# Minibinder variants against a PadR family regulator

The target is a PadR family transcriptional regulator from Actinomycetes. Its site spans several helices, nearby loops and strands, and faces a helical minibinder of 94 residues.

Target sequence: MQEPTFLILTALAAEPAHGYGVIRAVETLSNGDVVLRPGTLYGALDRLAEQGLVEVDREEAIDGRLRRYYRLTDSGAAALAAQVARLRRNADAAEARLRRPAGGPALGPAQPGMA

Starting binder: SAEIAAYIDRFDEAMARFDELPAPVHRRVFRAYRRARRAARAAAGVGEDDPQADYITFNPELFPLDVLRELVRTVERILGEHRRRERAARRRLQ

The two are predicted to dock like this:
Amino acid sequence: MQEPTFLILTALAAEPAHGYGVIRAVETLSNGDVVLRPGTLYGALDRLAEQGLVEVDREEAIDGRLRRYYRLTDSGAAALAAQVARLRRNADAAEARLRRPAGGPALGPAQPGMA
Amino acid sequence: SAEIAAYIDRFDEAMARFDELPAPVHRRVFRAYRRARRAARAAAGVGEDDPQADYITFNPELFPLDVLRELVRTVERILGEHRRRERAARRRLQ
């Protein structure tokens, strides 16, 4: 799963949103690292809808202009949950390795650096 | 390239208020975008089920220049037609 896809699905997991609501949520969730362009966003939403991960939640008429809201489907929520589990396993594995003592078992420092 | 970057800027400007457009206009724009994505995937040798298909979706600068140019011009035409119809309709309701 690409990082922008993950962030879009995460944004929609909280509540339905229109396109600019998703752009703002993705930017906030990524601490400014991911700023979706409008063309990229709407292309992504259309593709996610083709995959059955996202759908139109509702359409509202505001001053004669349409406002379209998107929501996460059950399949989208399942795909997001699966990715969360994978990311958590990978993060836990990395964290465990970073906590290993620098010397490790006594073999490392006690062994001469002989080839 | 500079030419690709210019078309991307035009595309983003055209799409800035996309979620405010009526459903028929939305569908026309999405048909053009889907056609461009298919052409870009074909040029890259990437099938629809390939994980790289999503990467192309998020990176329109990877589209062949002729595909990107046609997409941008088509979207600008669709939106220009809509704005003209909207202005004409507003005048009739005054």

All structures and binding changes here are computed, not measured in the lab. Each variant is made from, and compared with, the incumbent, the best design so far. Residues belong to the binder unless marked as the target's.

## I8A+D19I

In helix 1, I8 rests against target R37, while D19 hydrogen-bonds to target G19, Y42 and R68. Would this variant be a stronger or weaker candidate?

Prediction: Weaker, it seems. A8 loses its contact, and I19 lies against target Y20 and Y42 without hydrogen bonds. Losing that polar network is a plausible cause, though either mutation could contribute.

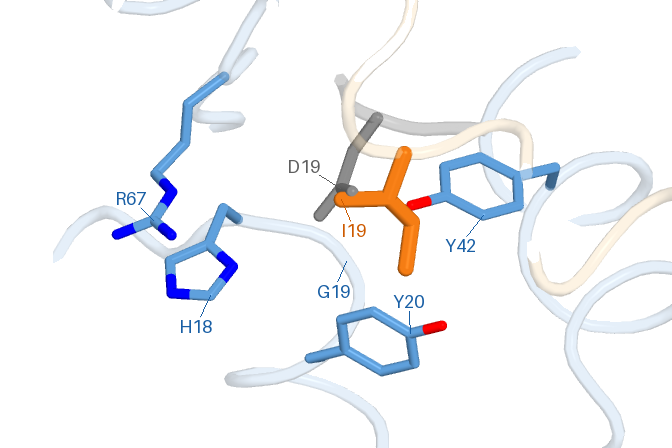
D19I near target G19, Y20 and Y42, with the old side chain gray, the new one orange and target residues blue. Here and below, any dashes link polar atoms that lie close in one sampled model; the text counts only contacts that most of the models share.

## A16E

A16, in helix 1, makes a backbone hydrogen bond to target Y20. Does glutamate weaken or strengthen the modelled grip?

Prediction: Neither; it is essentially unchanged. E16 leans on target Y20 instead, perhaps an even trade.

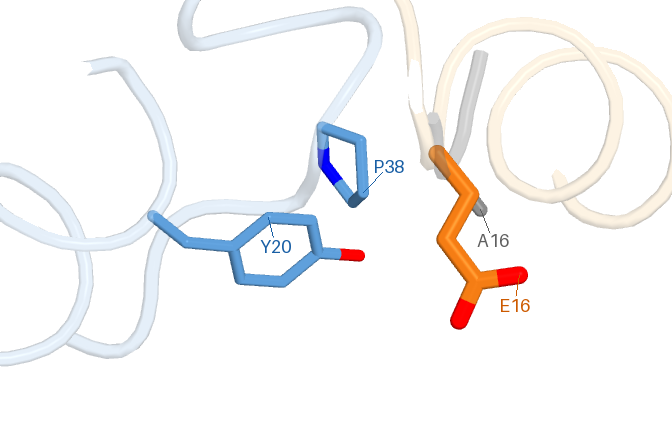
A16E beside target Y20 and P38.

## F58L

F58, in helix 3, contacts target P4, T5, I8, T40 and A44. What is the expected binding outcome of leucine?

Prediction: Improved binding, making this the incumbent. L58 touches only target Q2 and P4, while L21 gains a backbone hydrogen bond to target R68. A smaller hydrophobic side chain may let the binder settle better.

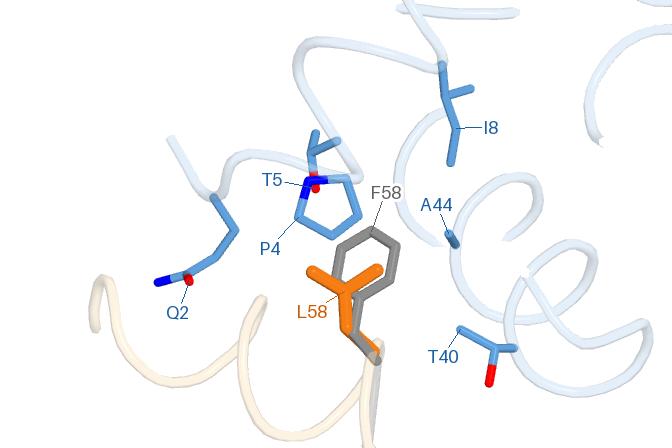
F58L among target Q2, P4, T5, I8, T40 and A44.

## R17G+Y33W

R17, in helix 1, lies against the like-charged target R65. Y33, in helix 2, covers target G39 and G43 and hydrogen-bonds to the former's backbone. Is this a stronger or weaker candidate?

Prediction: Weaker, apparently. G17 makes no steady contact, and W33 covers both glycines without the hydrogen bond. The missing hydroxyl may matter, or glycine may loosen helix 1.

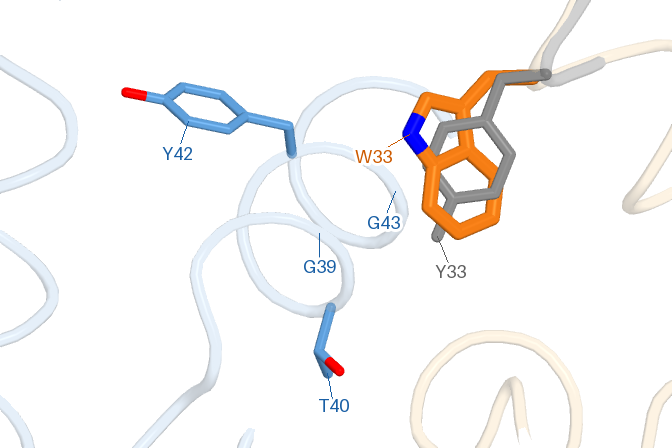
Y33W beside target G39 and G43.

## P51Y+L58S

In helix 3, P51 grazes target Q2, and L58 sits against target Q2 and P4. Does this pair loosen or tighten the predicted grip?

Prediction: Loosens it greatly. Y51 still only grazes, while S58 trades its packing for a hydrogen bond to target R47. Position 58 probably needs some hydrophobic bulk, although replacing proline could also hurt.

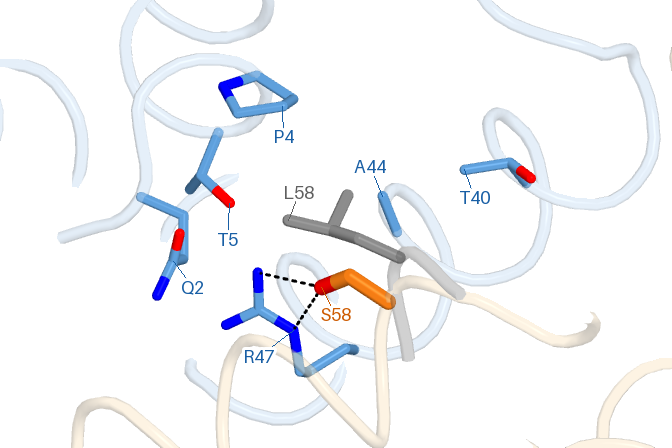
L58S near target Q2, P4 and R47.

## D12N+Y55V

D12, in helix 1, forms a salt bridge with target R37 and a hydrogen bond to target G39's backbone. Y55, in helix 3, touches target Q2. How does computed binding respond?

Prediction: About unchanged. N12 keeps the hydrogen bond and V55 keeps its contact, suggesting that the lost salt bridge is dispensable.

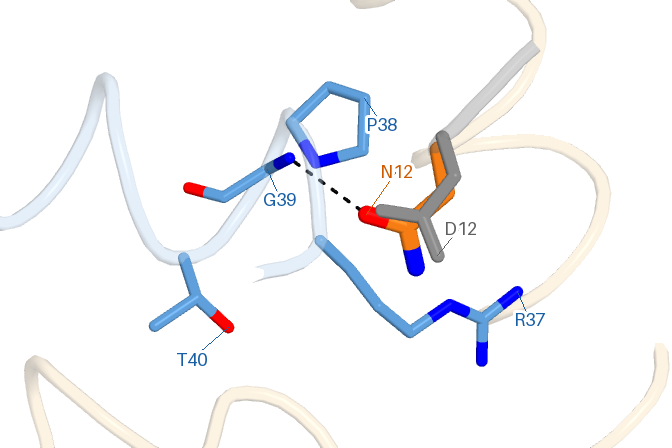
D12N beside target R37, P38 and G39.

## D54N+Y55E

In helix 3, D54 pairs with the positive charge of target R47, and Y55 rests on target Q2. Would the candidate be stronger or weaker?

Prediction: Weaker, it seems. N54 makes only a hydrogen bond to target R47, E55 scarcely reaches target Q2, and L58 leaves target P4. Either the lost charge pair or the thinner packing could be responsible.

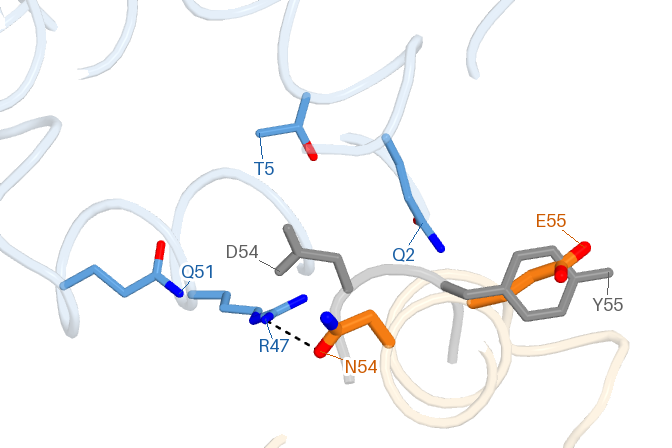
D54N+Y55E near target Q2 and R47.

## R41Y+D54E

R41, in helix 2, sits near the like-charged target R47, the salt-bridge partner of D54. Do these mutations weaken or strengthen the expected grip?

Prediction: They strengthen it, and this becomes the incumbent. Y41 just brushes target R47. E54 reaches target M1 and Q2, hydrogen-bonding to the latter's backbone and to target T5. Longer reach and reduced repulsion may both help.

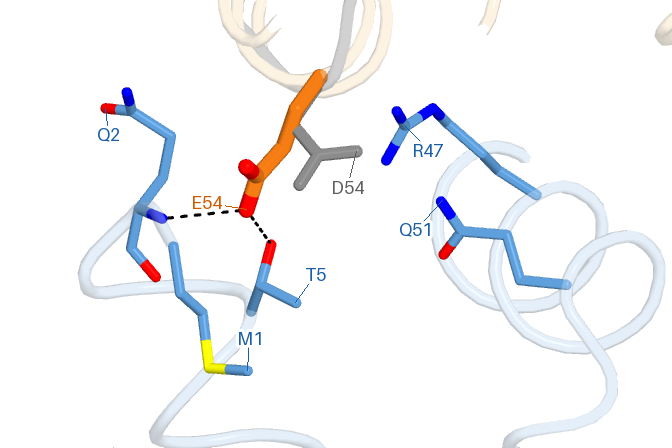
D54E among target M1, Q2, T5 and R47.

## E20I+E54M

E20, in helix 1, forms a salt bridge with target R65, while E54 holds the target's N-terminus. What is the modelled binding outcome?

Prediction: Severely impaired binding. I20 lies against target R65 and R67, and M54 against target R47 and L48. Nonpolar contact seems a poor substitute for the salt bridge and hydrogen bonds, though the two effects cannot be separated.

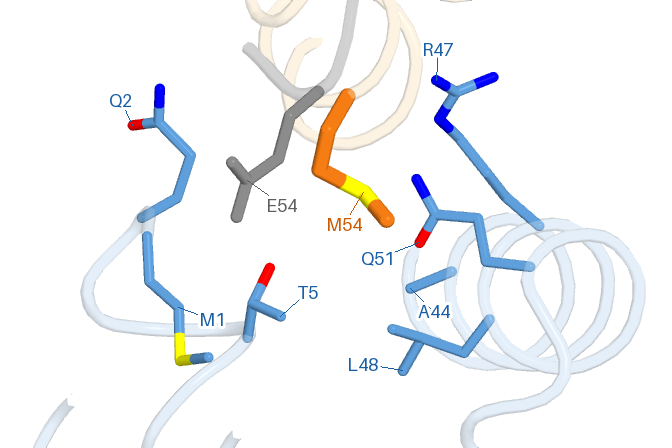
E54M among target Q2, T5, R47 and L48.

## L21Y

L21, in the loop after helix 1, hydrogen-bonds through its backbone to target R68. Does tyrosine make a stronger or weaker candidate?

Prediction: Neither; it seems equivalent and is not kept. Y21 makes the same bond, which presumably depends little on the side chain.

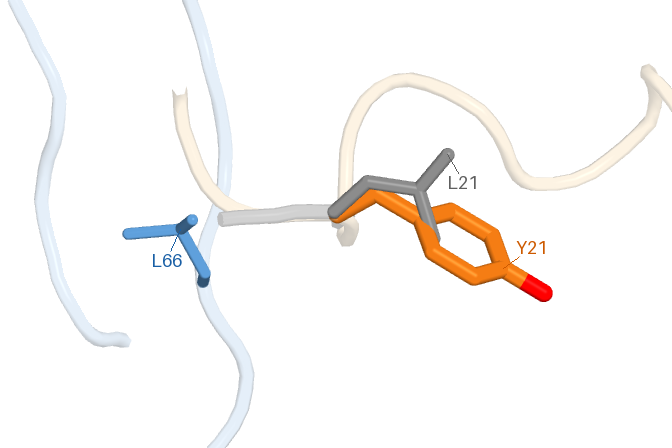
L21Y near target L66.

## I8W+E20D

In helix 1, I8 touches target R37 and E20 pairs with target R65. Is the predicted grip weakened or strengthened?

Prediction: Weakened. W8 shifts to target G39, and D20 pairs with target R67 instead. The bulky ring or the shorter acid may fit less well.

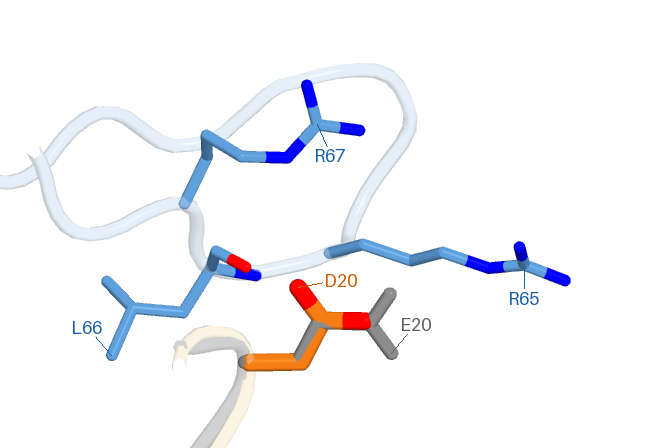
E20D beside target R65, L66 and R67.

## R73L

R73, in helix 4, has no lasting contact with the target. What does leucine do to computed binding?

Prediction: Binding is essentially unchanged. L73 makes no contact either, so the position probably lies outside the interface.

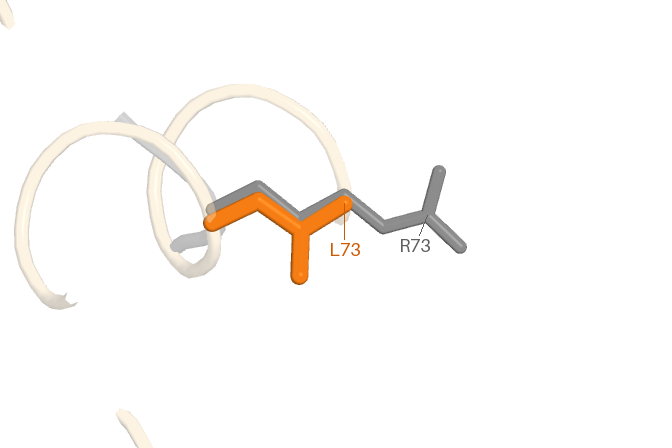
R73L, with no target residue close enough to draw.

## F11L+L21Y

F11, in helix 1, covers target G39, and L21's backbone bonds to target R68. Would this pair give a stronger or weaker candidate?

Prediction: Stronger, it seems, and both mutations enter the incumbent. Both contacts persist, while D19 meets target H18 and Y41 hydrogen-bonds to target R47. Since L21Y alone is neutral, the gain points to F11L, by itself or with Y21. Leucine may fit more comfortably against the glycine.

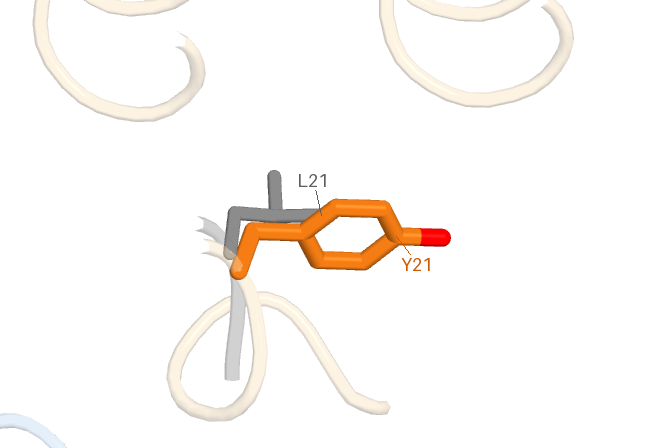
L21Y, with no target residue near enough to appear.

## I8N+F18L

In helix 1, I8 leans on target R37 and F18 on target Y42. Does the modelled grip weaken or strengthen?

Prediction: It weakens. N8 makes a backbone hydrogen bond to target R37, and L18 still touches target Y42. Lost aromatic packing could explain this, as could asparagine's poorer fit in a helix.

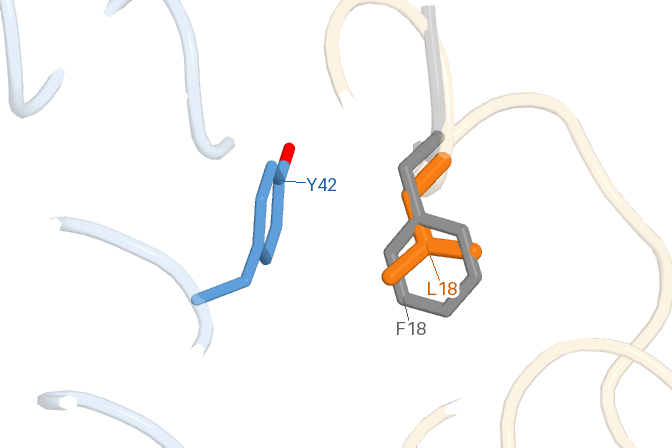
F18L beside target Y42.

## E48L+E54K

Loop residue E48 lies near the like-charged target E50. E54 hydrogen-bonds to target Q2 and T5 and touches target M1 and R47. What binding outcome is expected?

Prediction: Impaired binding. L48 gains a backbone hydrogen bond to target R47, but K54 only skims the surface. Losing E54's bonds probably outweighs any relief of repulsion.

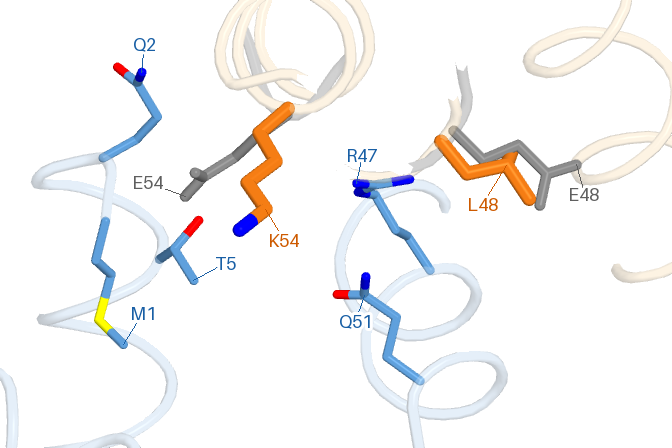
E48L+E54K near target M1, Q2, T5 and R47.

## D12N+A16L

In helix 1, D12 contacts target R37, P38 and G39, while A16 hardly reaches target P38. Is this candidate stronger or weaker?

Prediction: Neither; it seems equivalent. N12 again gives up the salt bridge but keeps the hydrogen bond, which may suffice. L16 adds no real packing.

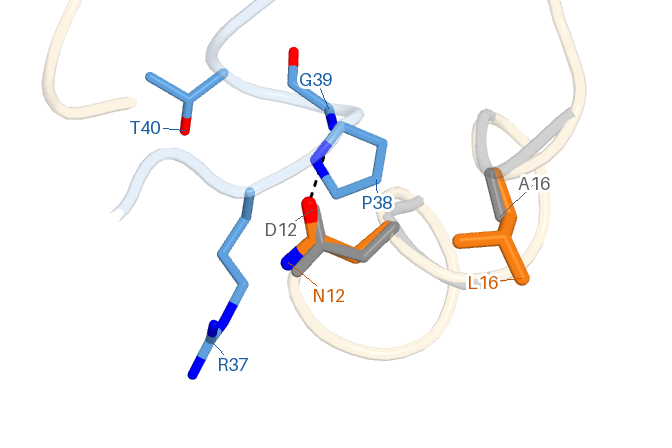
D12N+A16L beside target R37, P38 and G39.

## R17Y

R17, in helix 1, puts a positive charge near target R65. Does tyrosine loosen or tighten the computed grip?

Prediction: Neither; it stays about the same. Y17 has no steady contact, suggesting that the repulsion costs little.

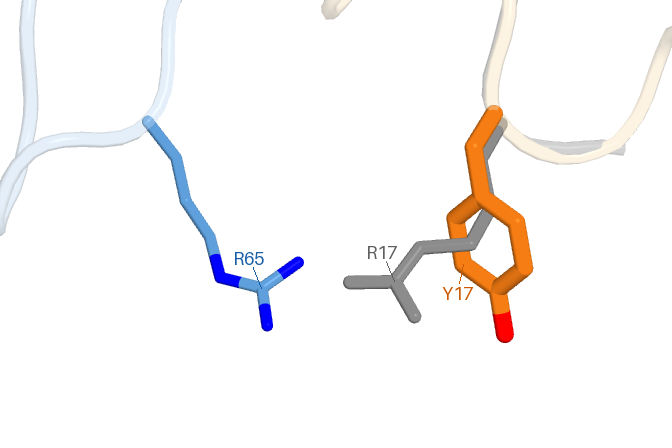
R17Y near target R65.

## I56V+P60F

I56, in helix 3, makes no lasting contact, and loop residue P60 rests on target T40. How does predicted binding fare?

Prediction: Essentially unchanged. V56 stays clear of the target and F60 moves to target G39, apparently exchanging one contact for a comparable one.

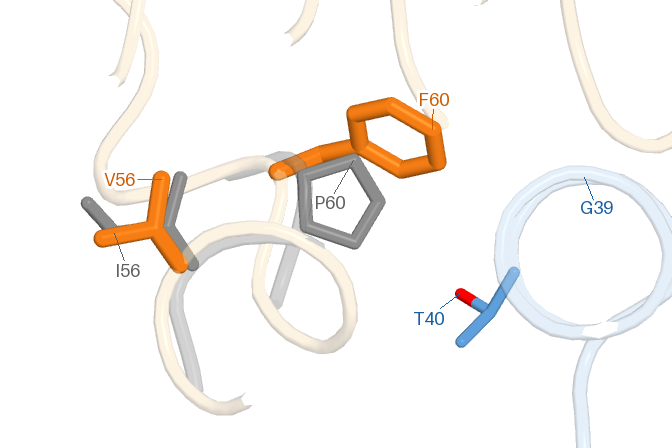
I56V+P60F with target G39 and T40.

## The best design: F11L+L21Y+R41Y+D54E+F58L

Final binder: SAEIAAYIDRLDEAMARFDEYPAPVHRRVFRAYRRARRAAYAAAGVGEDDPQAEYITLNPELFPLDVLRELVRTVERILGEHRRRERAARRRLQ

This design is predicted to bind far better than the start, and its interface is modelled with confidence.

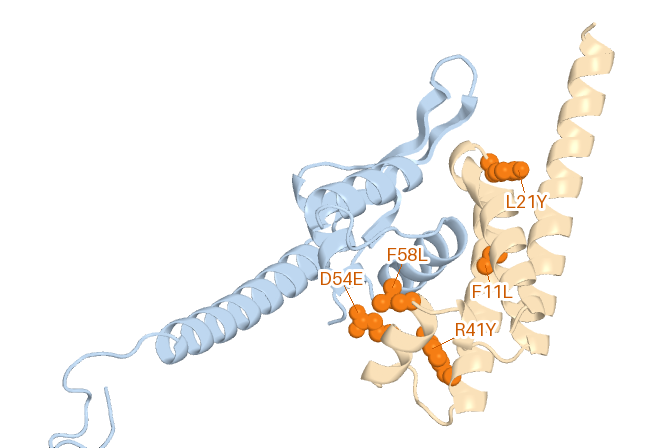
The final complex, with the target pale blue, the binder pale orange and side chains that differ from the start as orange spheres.

## What this target wants from a binder

Along helix 1, the predictions favor hydrophobic side chains at 8, 11, 15 and 18 against target R37 to Y42, with leucine at 11. They also favor keeping D19's hydrogen bonds and E20's pairing with target R65. In helix 2, the best model has Y33 bonded to target G39's backbone, F30 against target Y42, and arginines 34, 37 and 38 facing the acidic patch of target D46 and E50.

At the target's N-terminus, the predictions favor a medium-sized hydrophobic residue at 58 and glutamate at 54, the latter together with tyrosine at 41. Positions 16 and 73 tolerate the mutations tried, as does 12 with its hydrogen bond intact.

The predictions discourage removing the acid at 54, placing serine at 58, and replacing I8, F18, D19, E20 or Y33. Each warning comes from paired mutations, so the cost of any single change remains uncertain.